Biochemist: A phenylalanine sits in a loop near the N terminus of our target, a bacterial adenine-specific DNA methyltransferase. What does the surface around it want from a 78-residue minibinder?

The target sequence is MKNPFFSSHLITYIGNKRRLLPFLYKGFSKIRDKIGKKKLVVFDGFVGSGASARLLKAFASEIHVNDLEDYSETVNRAYLANRSEINIEELEKHIDWLNKNKLKIKSKKPGFIEKNYAPQNDKEVKDGERVFYTNTNARIIDNVRKLIDEIPEPYRHFCLATLLVKASVHNNTSGVFKGFHKRNGIGHFGGQGENALTRIMQEISLDTPIFSDFECPVFVHKQDINELVKDNNLPVFDLVYYDPPYNQHPYGSNYFMLNIINEGREREIQDGVSGIAKKWNKSAYNKKSLAEEAMDKLLANTRAKFIAISYNNEGIIPIEKFKSILSRYGKWELMEQDYNTYRGSRNLRDRDIKVKEMLWILEKENA

The starting binder is ERFDERRARREFRRFLRYLERLARRGASPARIERLMERYIRYLERRRGRARSYYAFNFYQNSLWLVELLLLMFRDENR

Backbone model:
Amino acid sequence: MKNPFFSSHLITYIGNKRRLLPFLYKGFSKIRDKIGKKKLVVFDGFVGSGASARLLKAFASEIHVNDLEDYSETVNRAYLANRSEINIEELEKHIDWLNKNKLKIKSKKPGFIEKNYAPQNDKEVKDGERVFYTNTNARIIDNVRKLIDEIPEPYRHFCLATLLVKASVHNNTSGVFKGFHKRNGIGHFGGQGENALTRIMQEISLDTPIFSDFECPVFVHKQDINELVKDNNLPVFDLVYYDPPYNQHPYGSNYFMLNIINEGREREIQDGVSGIAKKWNKSAYNKKSLAEEAMDKLLANTRAKFIAISYNNEGIIPIEKFKSILSRYGKWELMEQDYNTYRGSRNLRDRDIKVKEMLWILEKENA
Amino acid sequence: ERFDERRARREFRRFLRYLERLARRGASPARIERLMERYIRYLERRRGRARSYYAFNFYQNSLWLVELLLLMFRDENR
């Protein structure tokens, strides 16, 4: 019997954004049932941190993922890996070694993250200091990142991936690295209301990645999605999932910090290119005519039986135009679901703000 | 009162281990589904009473996970 079902699946999703996963599971299940196969050749074209891809792997006979961002490649190579191909006990030894040494390397000079993205004194934040992390956590990130370079593959990228995950959790932001929490114009952990202090202030400690029981061939790409889908070496997919960046997610340079940590070099050479994280994909999707053309070409060039797209009214392409684009390539249907978000108010418990998630399921005519 | 995240995490893990033990002992799929459905309602009540962003998010994330587990469980047992 394949147990433990509950602990294995739970562990796979702890610490990730889970907002849409039940909704997406329903959509993917509907598509799987229409196709009539138990396992599908799947693709996640804007994979990001990989929450949807980890879900898609439950349906997969073969999985492809893609993102332009360096951090996404690292995270997905690690968390989509097949458990049977990993010496988990050896990986755990490396993780333990990193945790034991995360603060032992004491330098007289601050590392790049500590110098640029944390205060000198967590209890006395000064005007002009960037406060993305506590000083302690910034030092841990700097130290662990250097120690990771001493770890051989295949273990190095798993160690780097779990560092990136912890850095994405224990930070002084609302979940995106566009800015840090402030009070009266000065950095302040948790901002005006001191929200999420336990999460923000928790000392970073690495965890061994947890791997699901789903195994299949895994292909991690790092390319312009519009160019990748033209590659004739790709299979014809059963199910393609697109969650383009102009959906209801916050916009801007969400990932620059993770790309900096991933690279591990302390060079401002990448300061001016922090716009790389927001340049092509976000620029094309931030300009109405470019986003419409990019989406149209993407759907035209994607060879798949079904394309599922997360797209709502907050996207830059008007919904009626989006429907028109879909209609060029086949029959489509829309799945919708409301969910509540927490909002502060004078009565903190009375105001739920409903947000509508939309999944567009396109059955391509000429796959 | 103040939300205790460590205590809430232990309670949640205990529930999932309980489900797993029942499954290993051959409890019917219907019984396991009903337990998950009841726990979803419990989590909904705790979310509705949340007085901080931390409490709300914890129960909301737990809800999404149990809902996902229920969907996957039904799928494997149909």
């Amino acid at each position: 019997m394949k147990n433990p079902f509950f602990s294995s699946h739970l562990i796979t999703y702890i610490g990730n954004k889970r907002r849409l996963l039940p909704f997406l599971y329903k959509g993917f299940s509907k598509i799987r049932d229409k196709i009539g196969k138990k396992k599908l050749v799947v693709f996640d074209g804007f994979v990001g941190s990989g929450a949807s891809a980890r879900l898609l792997k439950a349906f997969a006979s073969e999985i492809h993922v893609n993102d332009l961002e360096d951090y996404s490649e690292t995270v997905n190579r690690a968390y989509l890996a097949n458990r049977s191909e990993i010496n988990i006990e050896e990986l755990e030894k490396h993780i333990d070694w990193l945790n034991k040494n995360k603060l032992k390397i004491k330098s007289k000079k601050p590392g790049f993250i500590e110098k640029n993205y944390a205060p000198q004194n967590d209890k006395e934040v000064k005007d002009g200091e960037r406060v993305f992390y506590t000083n302690t956590n910034a030092r841990i990130i700097d130290n662990v990142r250097k120690l990771i370079d001493e770890i051989p593959e295949p273990y190095r990228h798993f160690c780097l991936a779990t560092l990136l995950v912890k850095a994405s959790v224990h930070n002084n932001t609302s979940g995106v690295f566009k800015g840090f929490h402030k009070r009266n114009g000065i950095g302040h952990f948790g901002g005006q209301g001191e929200n999420a202090l336990t999460r923000i202030m928790q000392e970073i400690s690495l965890d061994t990645p947890i791997f699901s029981d789903f195994e299949c061939p895994v292909f991690v790409h790092k390319q312009d999605i519009n160019e990748l889908v033209k590659d004739n070496n790709l299979p014809v997919f059963d199910l393609v999932y697109y969650d383009p960046p102009y959906n209801q997610h916050p916009y801007g340079s969400n990932y620059f910090m993770l790309n900096i940590i991933n690279e591990g070099r302390e060079r401002e050479i990448q300061d001016g290119v922090s716009g790389i994280a927001k340049k092509w994909n976000k620029s094309a999707y931030n300009k109405k005519s470019l986003a419409e053309e990019a989406m149209d070409k993407l759907l035209a060039n994607t060879r798949a039986k079904f394309i599922a797209i997360s797209y709502n009214n907050e996207g830059i392409i008007p919904i009626e135009k989006f429907k028109s684009i879909l209609s060029r390539y086949g029959k489509w249907e829309l799945m919708e679901q409301d969910y509540n978000t927490y909002r502060g108010s004078r009565n903190l418990r009375d105001r739920d703000i409903k947000v509508k998630e939309m999944l567009w399921i396109l059955e391509k005519e000429n796959a | 009162e103040r939300f205790d995240e460590r205590r809430a995490r232990r309670e949640f893990r205990r529930f999932l281990r309980y489900l797993e033990r029942l499954a290993r002992r051959g409890a019917s799929p219907a019984r396991i589904e009903r337990l998950m459905e009841r726990y979803i309602r419990y989590l909904e009540r705790r979310r509705g009473r949340a007085r901080s962003y931390y409490a709300f998010n914890f129960y909301q994330n737990s809800l999404w996970l149990v809902e996902l587990l229920l969907l996957m469980f039904r799928d494997e047992n149909r």

Structural biologist: The structures and outcomes I describe are all computed, not measured. Binder helices 1 and 2 gather around that residue, target Phe6. Helix 3 runs across target Pro22 and Tyr25, and its start reaches target Tyr342.

Biochemist: The first step is G48W with S52V. Binder Gly48 in helix 2 has no lasting contact, and Ser52 in the following loop grazes target Tyr342. What happens?

Structural biologist: The pair is predicted to be neutral, so the starting design remains the parent, the one we build on. Trp48 only brushes target Leu348 and Arg351, and Val52 still grazes Tyr342, so the added bulk probably buries little.

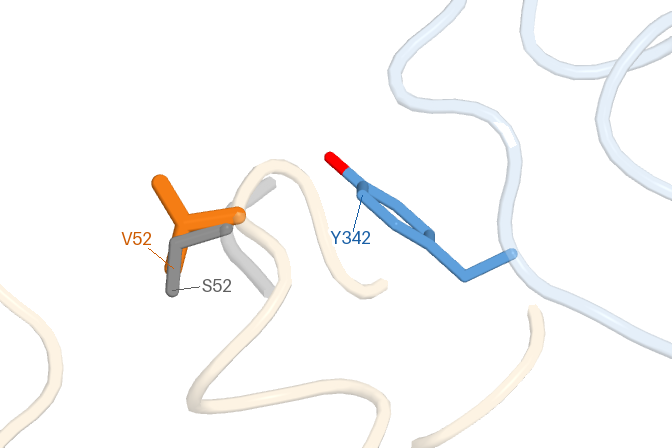
S52V beside target Tyr342, with the old side chain gray, the new one orange and target residues blue. Each close-up shows one of several predicted models, with close polar atoms joined by dashes; some don't hold up in repeat predictions, and the text doesn't count them.

Biochemist: What about L69W and E76R in helix 3? Leu69 skims target Phe5 and Phe6, while Glu76 has no regular partner.

Structural biologist: These are also predicted to be neutral, and the parent stays. Trp69 rests on target His9, and Arg76 hydrogen-bonds to the backbone of target Lys2. New contacts need not bring a net gain.

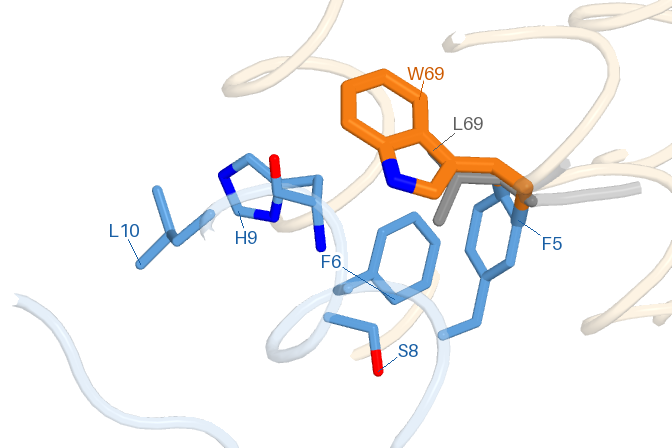
L69W near target Phe5, Phe6 and His9.

Biochemist: Next come F12M, L68H and R78K. Phe12 in helix 1 has no stable contact, Leu68 in helix 3 nestles among target Leu21, Pro22, Tyr25 and Leu55, and the terminal Arg78 pairs with target Asp33, close to Arg32.

Structural biologist: This step is predicted to be strongly deleterious and is dropped. The binder can no longer be placed reliably. I suspect the cost of putting polar histidine in a hydrophobic pocket, though three changes come together.

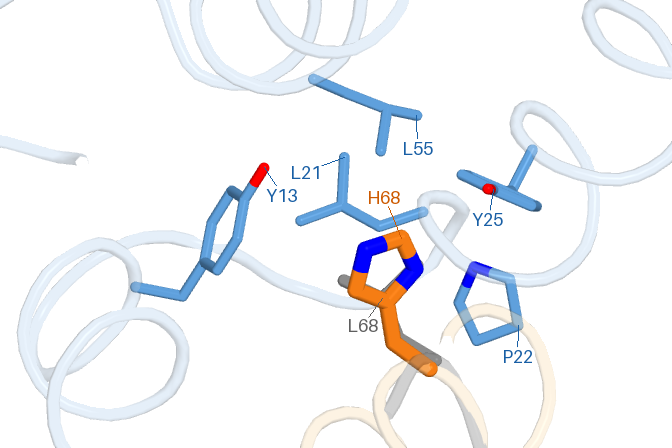
L68H overlaid on the parent's pose, among target Leu21, Pro22, Tyr25 and Leu55.

Biochemist: And L16I with F73Y? Leu16 in helix 1 just reaches target Phe6, and Phe73 in helix 3 lies against it.

Structural biologist: Together they are predicted to be beneficial, giving a new parent. Ile16 now packs against target Phe6, and Tyr73 covers both Phe5 and Phe6, although binder Trp64 loses target Arg18. A closer fit around the aromatic loop may explain the gain, but neither change can take sole credit.

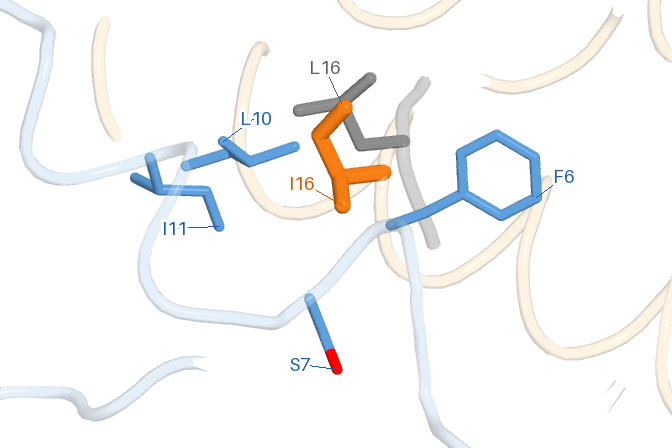
L16I beside target Phe6, Ser7, Leu10 and Ile11.

Biochemist: Now Y53I and D75W, at opposite ends of helix 3. Tyr53 leans on target Tyr342. Asp75 touches and hydrogen-bonds to target Tyr25 and forms a salt bridge with Arg32.

Structural biologist: That is predicted to be deleterious, so neither is kept. Ile53 still meets target Tyr342, but Trp75 merely lies against target Arg32, and binder Arg78 loses its bridge to target Asp33. Bulk seems a poor substitute for those polar pairings.

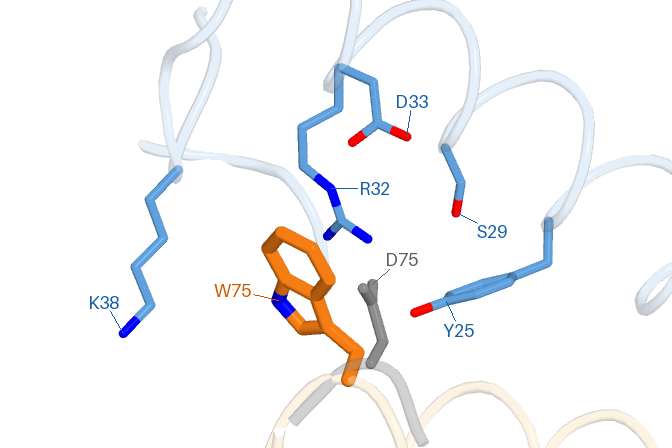
D75W near target Tyr25, Arg32 and Asp33.

Biochemist: How do W64H and E67I fare, midway along helix 3? Trp64 spans target Arg19, Leu20, Pro22 and Tyr339, and Glu67 touches Pro22.

Structural biologist: They are predicted to be strongly deleterious, and the parent stands. His64 retains only target Arg19 and Pro22, while Ile67 stays on Pro22. The binder shifts, and its Arg78 loses target Asp33. The smaller ring could matter, as could removing an acid near a basic target helix; this step cannot separate them.

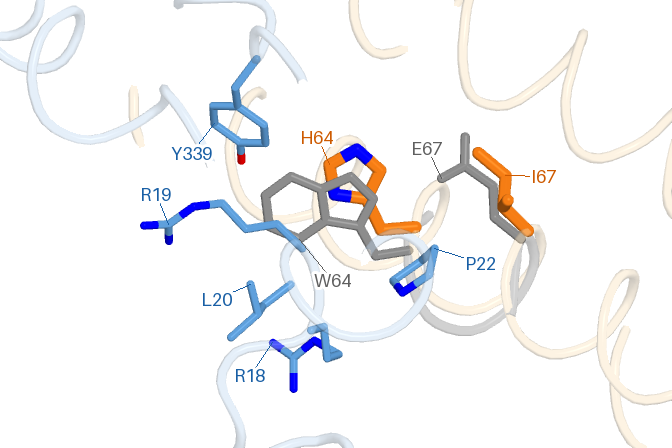
W64H and E67I with target Arg19, Leu20, Pro22 and Tyr339.

Biochemist: Take Y54D, L65W and L71R, all in helix 3. Tyr54 contacts target Ala196, Leu65 meets target Leu10 and Tyr13, and Leu71 covers target Pro22, Tyr25 and Lys26.

Structural biologist: The trio is predicted to be strongly deleterious and is discarded. Asp54 hydrogen-bonds to the backbone of target Asn195, and Trp65 adds target Arg18. Arg71 keeps target Tyr25 but loses Pro22 and brings its positive charge near Lys26. That repulsion and lost packing plausibly contribute.

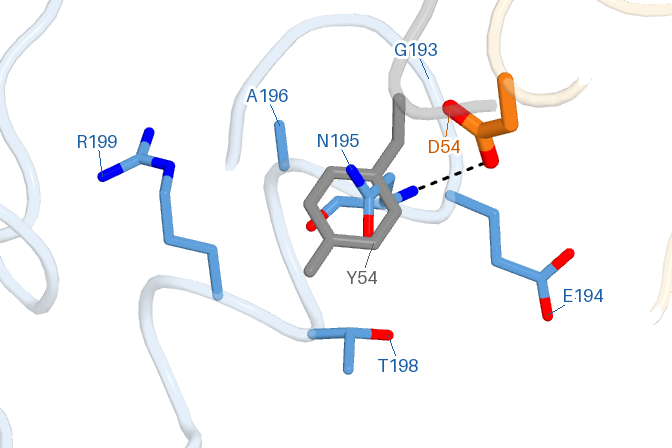
Y54D beside target Asn195, Ala196 and Arg199.

Biochemist: W64H returns, now with M36I and N61S. Met36 in helix 2 rests on target Phe6, Asn61 in helix 3 has no persistent partner, and Trp64 sits as before.

Structural biologist: This combination is predicted to be neutral, leaving the parent in place. Ile36 only grazes target Phe6. Binder Ser61, His64 and Leu65 all reach target Arg18, and binder Gln60 hydrogen-bonds to the backbone of target Asn340. Histidine is tolerated here, which casts suspicion on E67I earlier, unless these new contacts compensate.

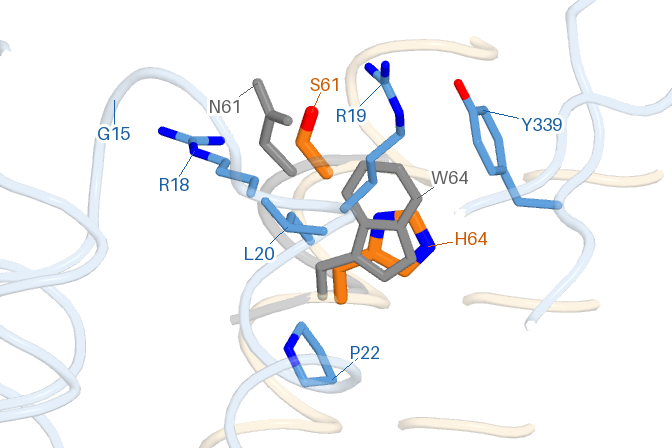
W64H and N61S near target Arg18, Arg19 and Pro22.

Biochemist: What of R24K, L68K and E76Q? Arg24 in helix 1 has no settled contact, Leu68 occupies its pocket, and Glu76 brushes target Phe5.

Structural biologist: They are predicted to be strongly deleterious and go no further. No trustworthy pose emerges. The other two changes being mild, burying a charged lysine between target Leu21 and Leu55 is the likeliest cause.

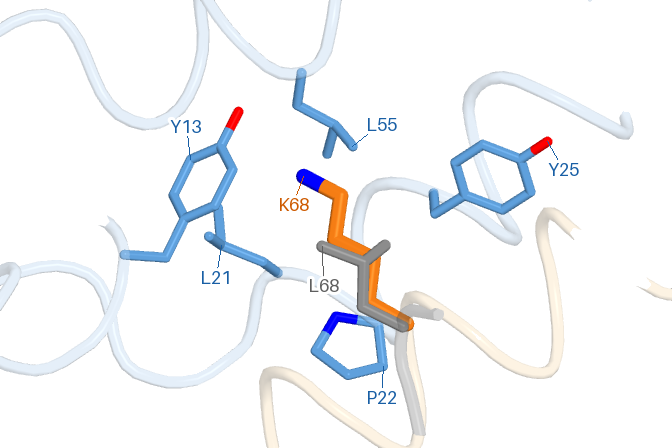
L68K overlaid on the parent's pose, with target Leu21, Pro22, Tyr25 and Leu55.

Biochemist: Then R49M and E67V? Arg49 in helix 2 makes no lasting contact, and Glu67 lies on target Pro22.

Structural biologist: The step is predicted to be deleterious, so we keep the parent. Met49 finds no partner and Val67 still touches target Pro22, so the contacts don't explain it. Both replacements tried at binder position 67 remove a charge and branch at the beta carbon, which helices tend to dislike. Either effect might contribute.

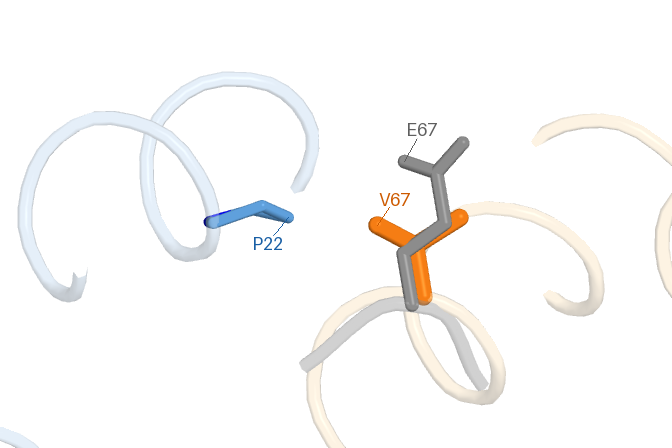
E67V beside target Pro22.

Biochemist: Consider F56L, L65H and L68I in helix 3. Phe56 sits on target Thr341 and Tyr342, Leu65 on target Leu10 and Tyr13, and Leu68 in its pocket.

Structural biologist: This set is predicted to be deleterious and is left behind. The pose moves: Leu56 meets target Arg351, His65 hydrogen-bonds to the backbone of target Ser8, and Ile68 loses target Tyr25. Binder Tyr53 and Tyr54 gain contacts while Glu20 and Arg51 lose hydrogen bonds. The original hydrophobic shapes probably seat the helix better.

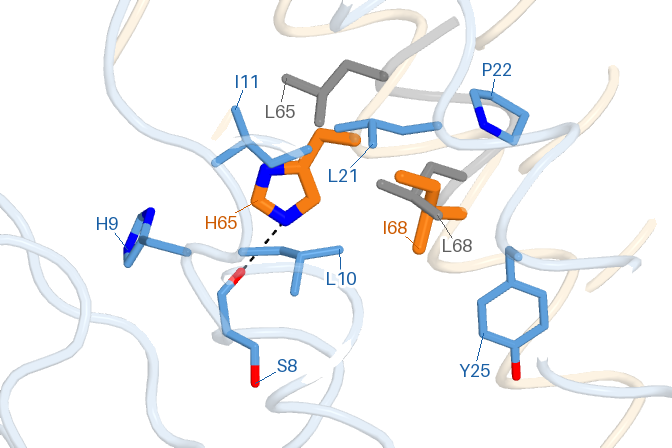
L68I and L65H with target Ser8, Leu10, Leu21, Pro22 and Tyr25.

Biochemist: How about E20L, A23I and Q60D? In helix 1, Glu20 touches target Pro4 and Phe6 and hydrogen-bonds to Ser7, while Ala23 skims Phe6. Gln60 in helix 3 grazes target Asn340.

Structural biologist: These are predicted to be beneficial, and all three enter the parent. Leu20 lies on target Asn3 and Pro4, Ile23 brushes target Met1, and Asp60 has no stable partner. The binder shifts, so its Ile16, Leu19 and Ile32 leave target Phe6 and its Met72 takes up that ring. Binder Leu69 gains target Met1, and binder Arg24 hydrogen-bonds to the backbone of target Lys2. The gain may come from this repacking as a whole.

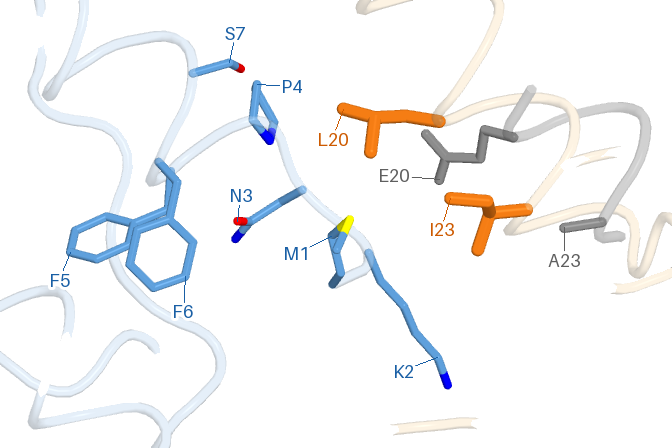
E20L and A23I along target Met1 through Ser7.

Biochemist: And E33V with S52T? Glu33 in helix 2 has no regular contact, and Ser52 now hydrogen-bonds through its backbone to target Tyr342.

Structural biologist: The effect is predicted to be neutral, and the parent is unchanged. Val33 remains unengaged, and Thr52 keeps the bond, which needs no particular side chain. Binder Arg24 loses target Lys2 and binder Leu65 loses target Ile11, suggesting that neither contact is essential.

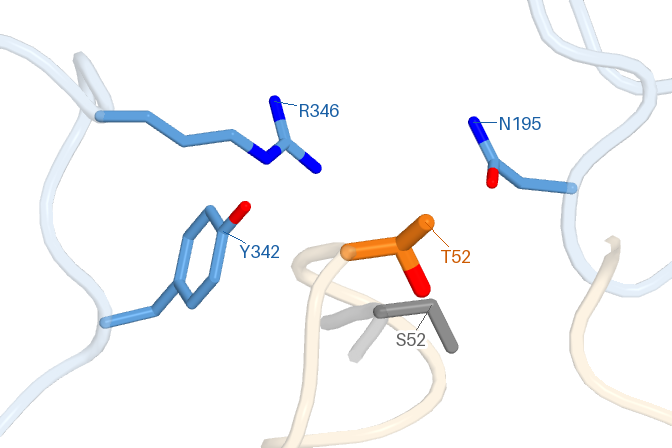
S52T near target Asn195, Tyr342 and Arg346.

Biochemist: What follows from W64F, L68Y and R78A? Trp64 covers target Arg18, Arg19, Pro22 and Tyr339, Leu68 fills its pocket, and Arg78 bridges to target Asp33.

Structural biologist: They are predicted to be strongly deleterious and are not adopted. There is no dependable pose from which to read contacts. Tyrosine may be too large and polar for the pocket, although the smaller ring at binder position 64 and the missing salt bridge could add to the cost.

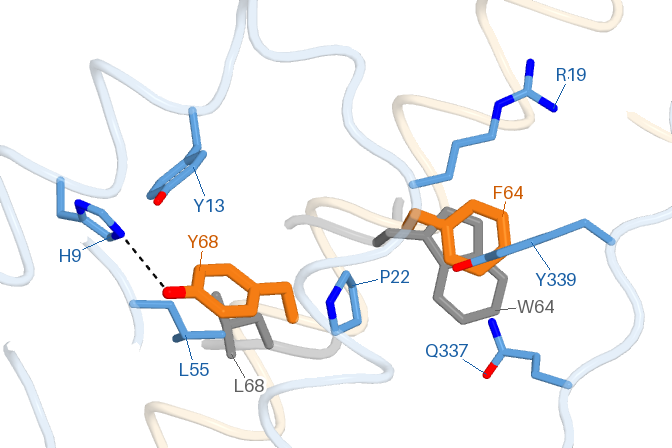
L68Y and W64F overlaid on the parent's pose, near target Arg19, Pro22, Leu55 and Tyr339.

Biochemist: Which design comes out best overall?

Structural biologist: The one carrying L16I, E20L, A23I, Q60D and F73Y. It is predicted to be far better than the start, with a confidently modelled interface.

Its sequence is ERFDERRARREFRRFIRYLLRLIRRGASPARIERLMERYIRYLERRRGRARSYYAFNFYDNSLWLVELLLLMYRDENR

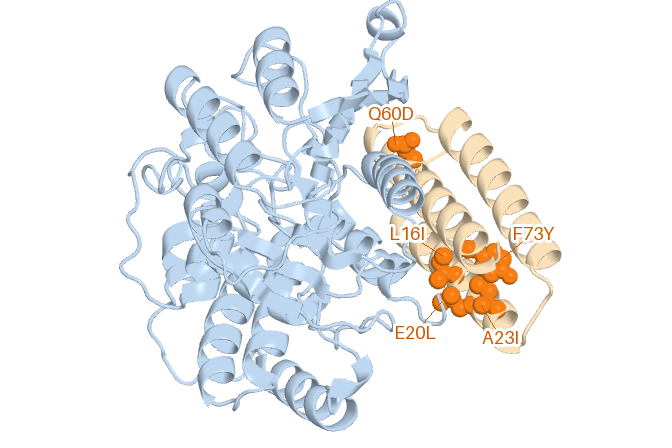
The final complex, with the target pale blue, the binder pale orange and side chains that differ from the start as orange spheres.

Biochemist: So what does this target want from a binder?

Structural biologist: The predictions favor a hydrophobic face on helix 3, with Leu68, Leu71 and Met72 around target Pro22 and Tyr25. Every step replacing Leu68 fares worse, isoleucine less so than histidine, lysine or tyrosine, though always alongside other changes. Nearby, binder Leu65 meets target Leu10, and binder Trp64 covers target Arg18 and Arg19, where histidine passes in one combination.

At one end, they favor aromatic binder residues at 53, 54 and 56 against target Tyr342 and Ala196. At the other, they favor binder Asp75 and Arg78 paired with target Arg32 and Asp33. For the target's N-terminal loop, they favor aliphatic side chains at binder positions 16, 20 and 23, with Tyr73, all judged in groups.

They argue against polar or oversized residues at binder position 68, positive charge beside target Lys26, and trading binder Glu67 or Asp75 for the hydrophobic residues tried.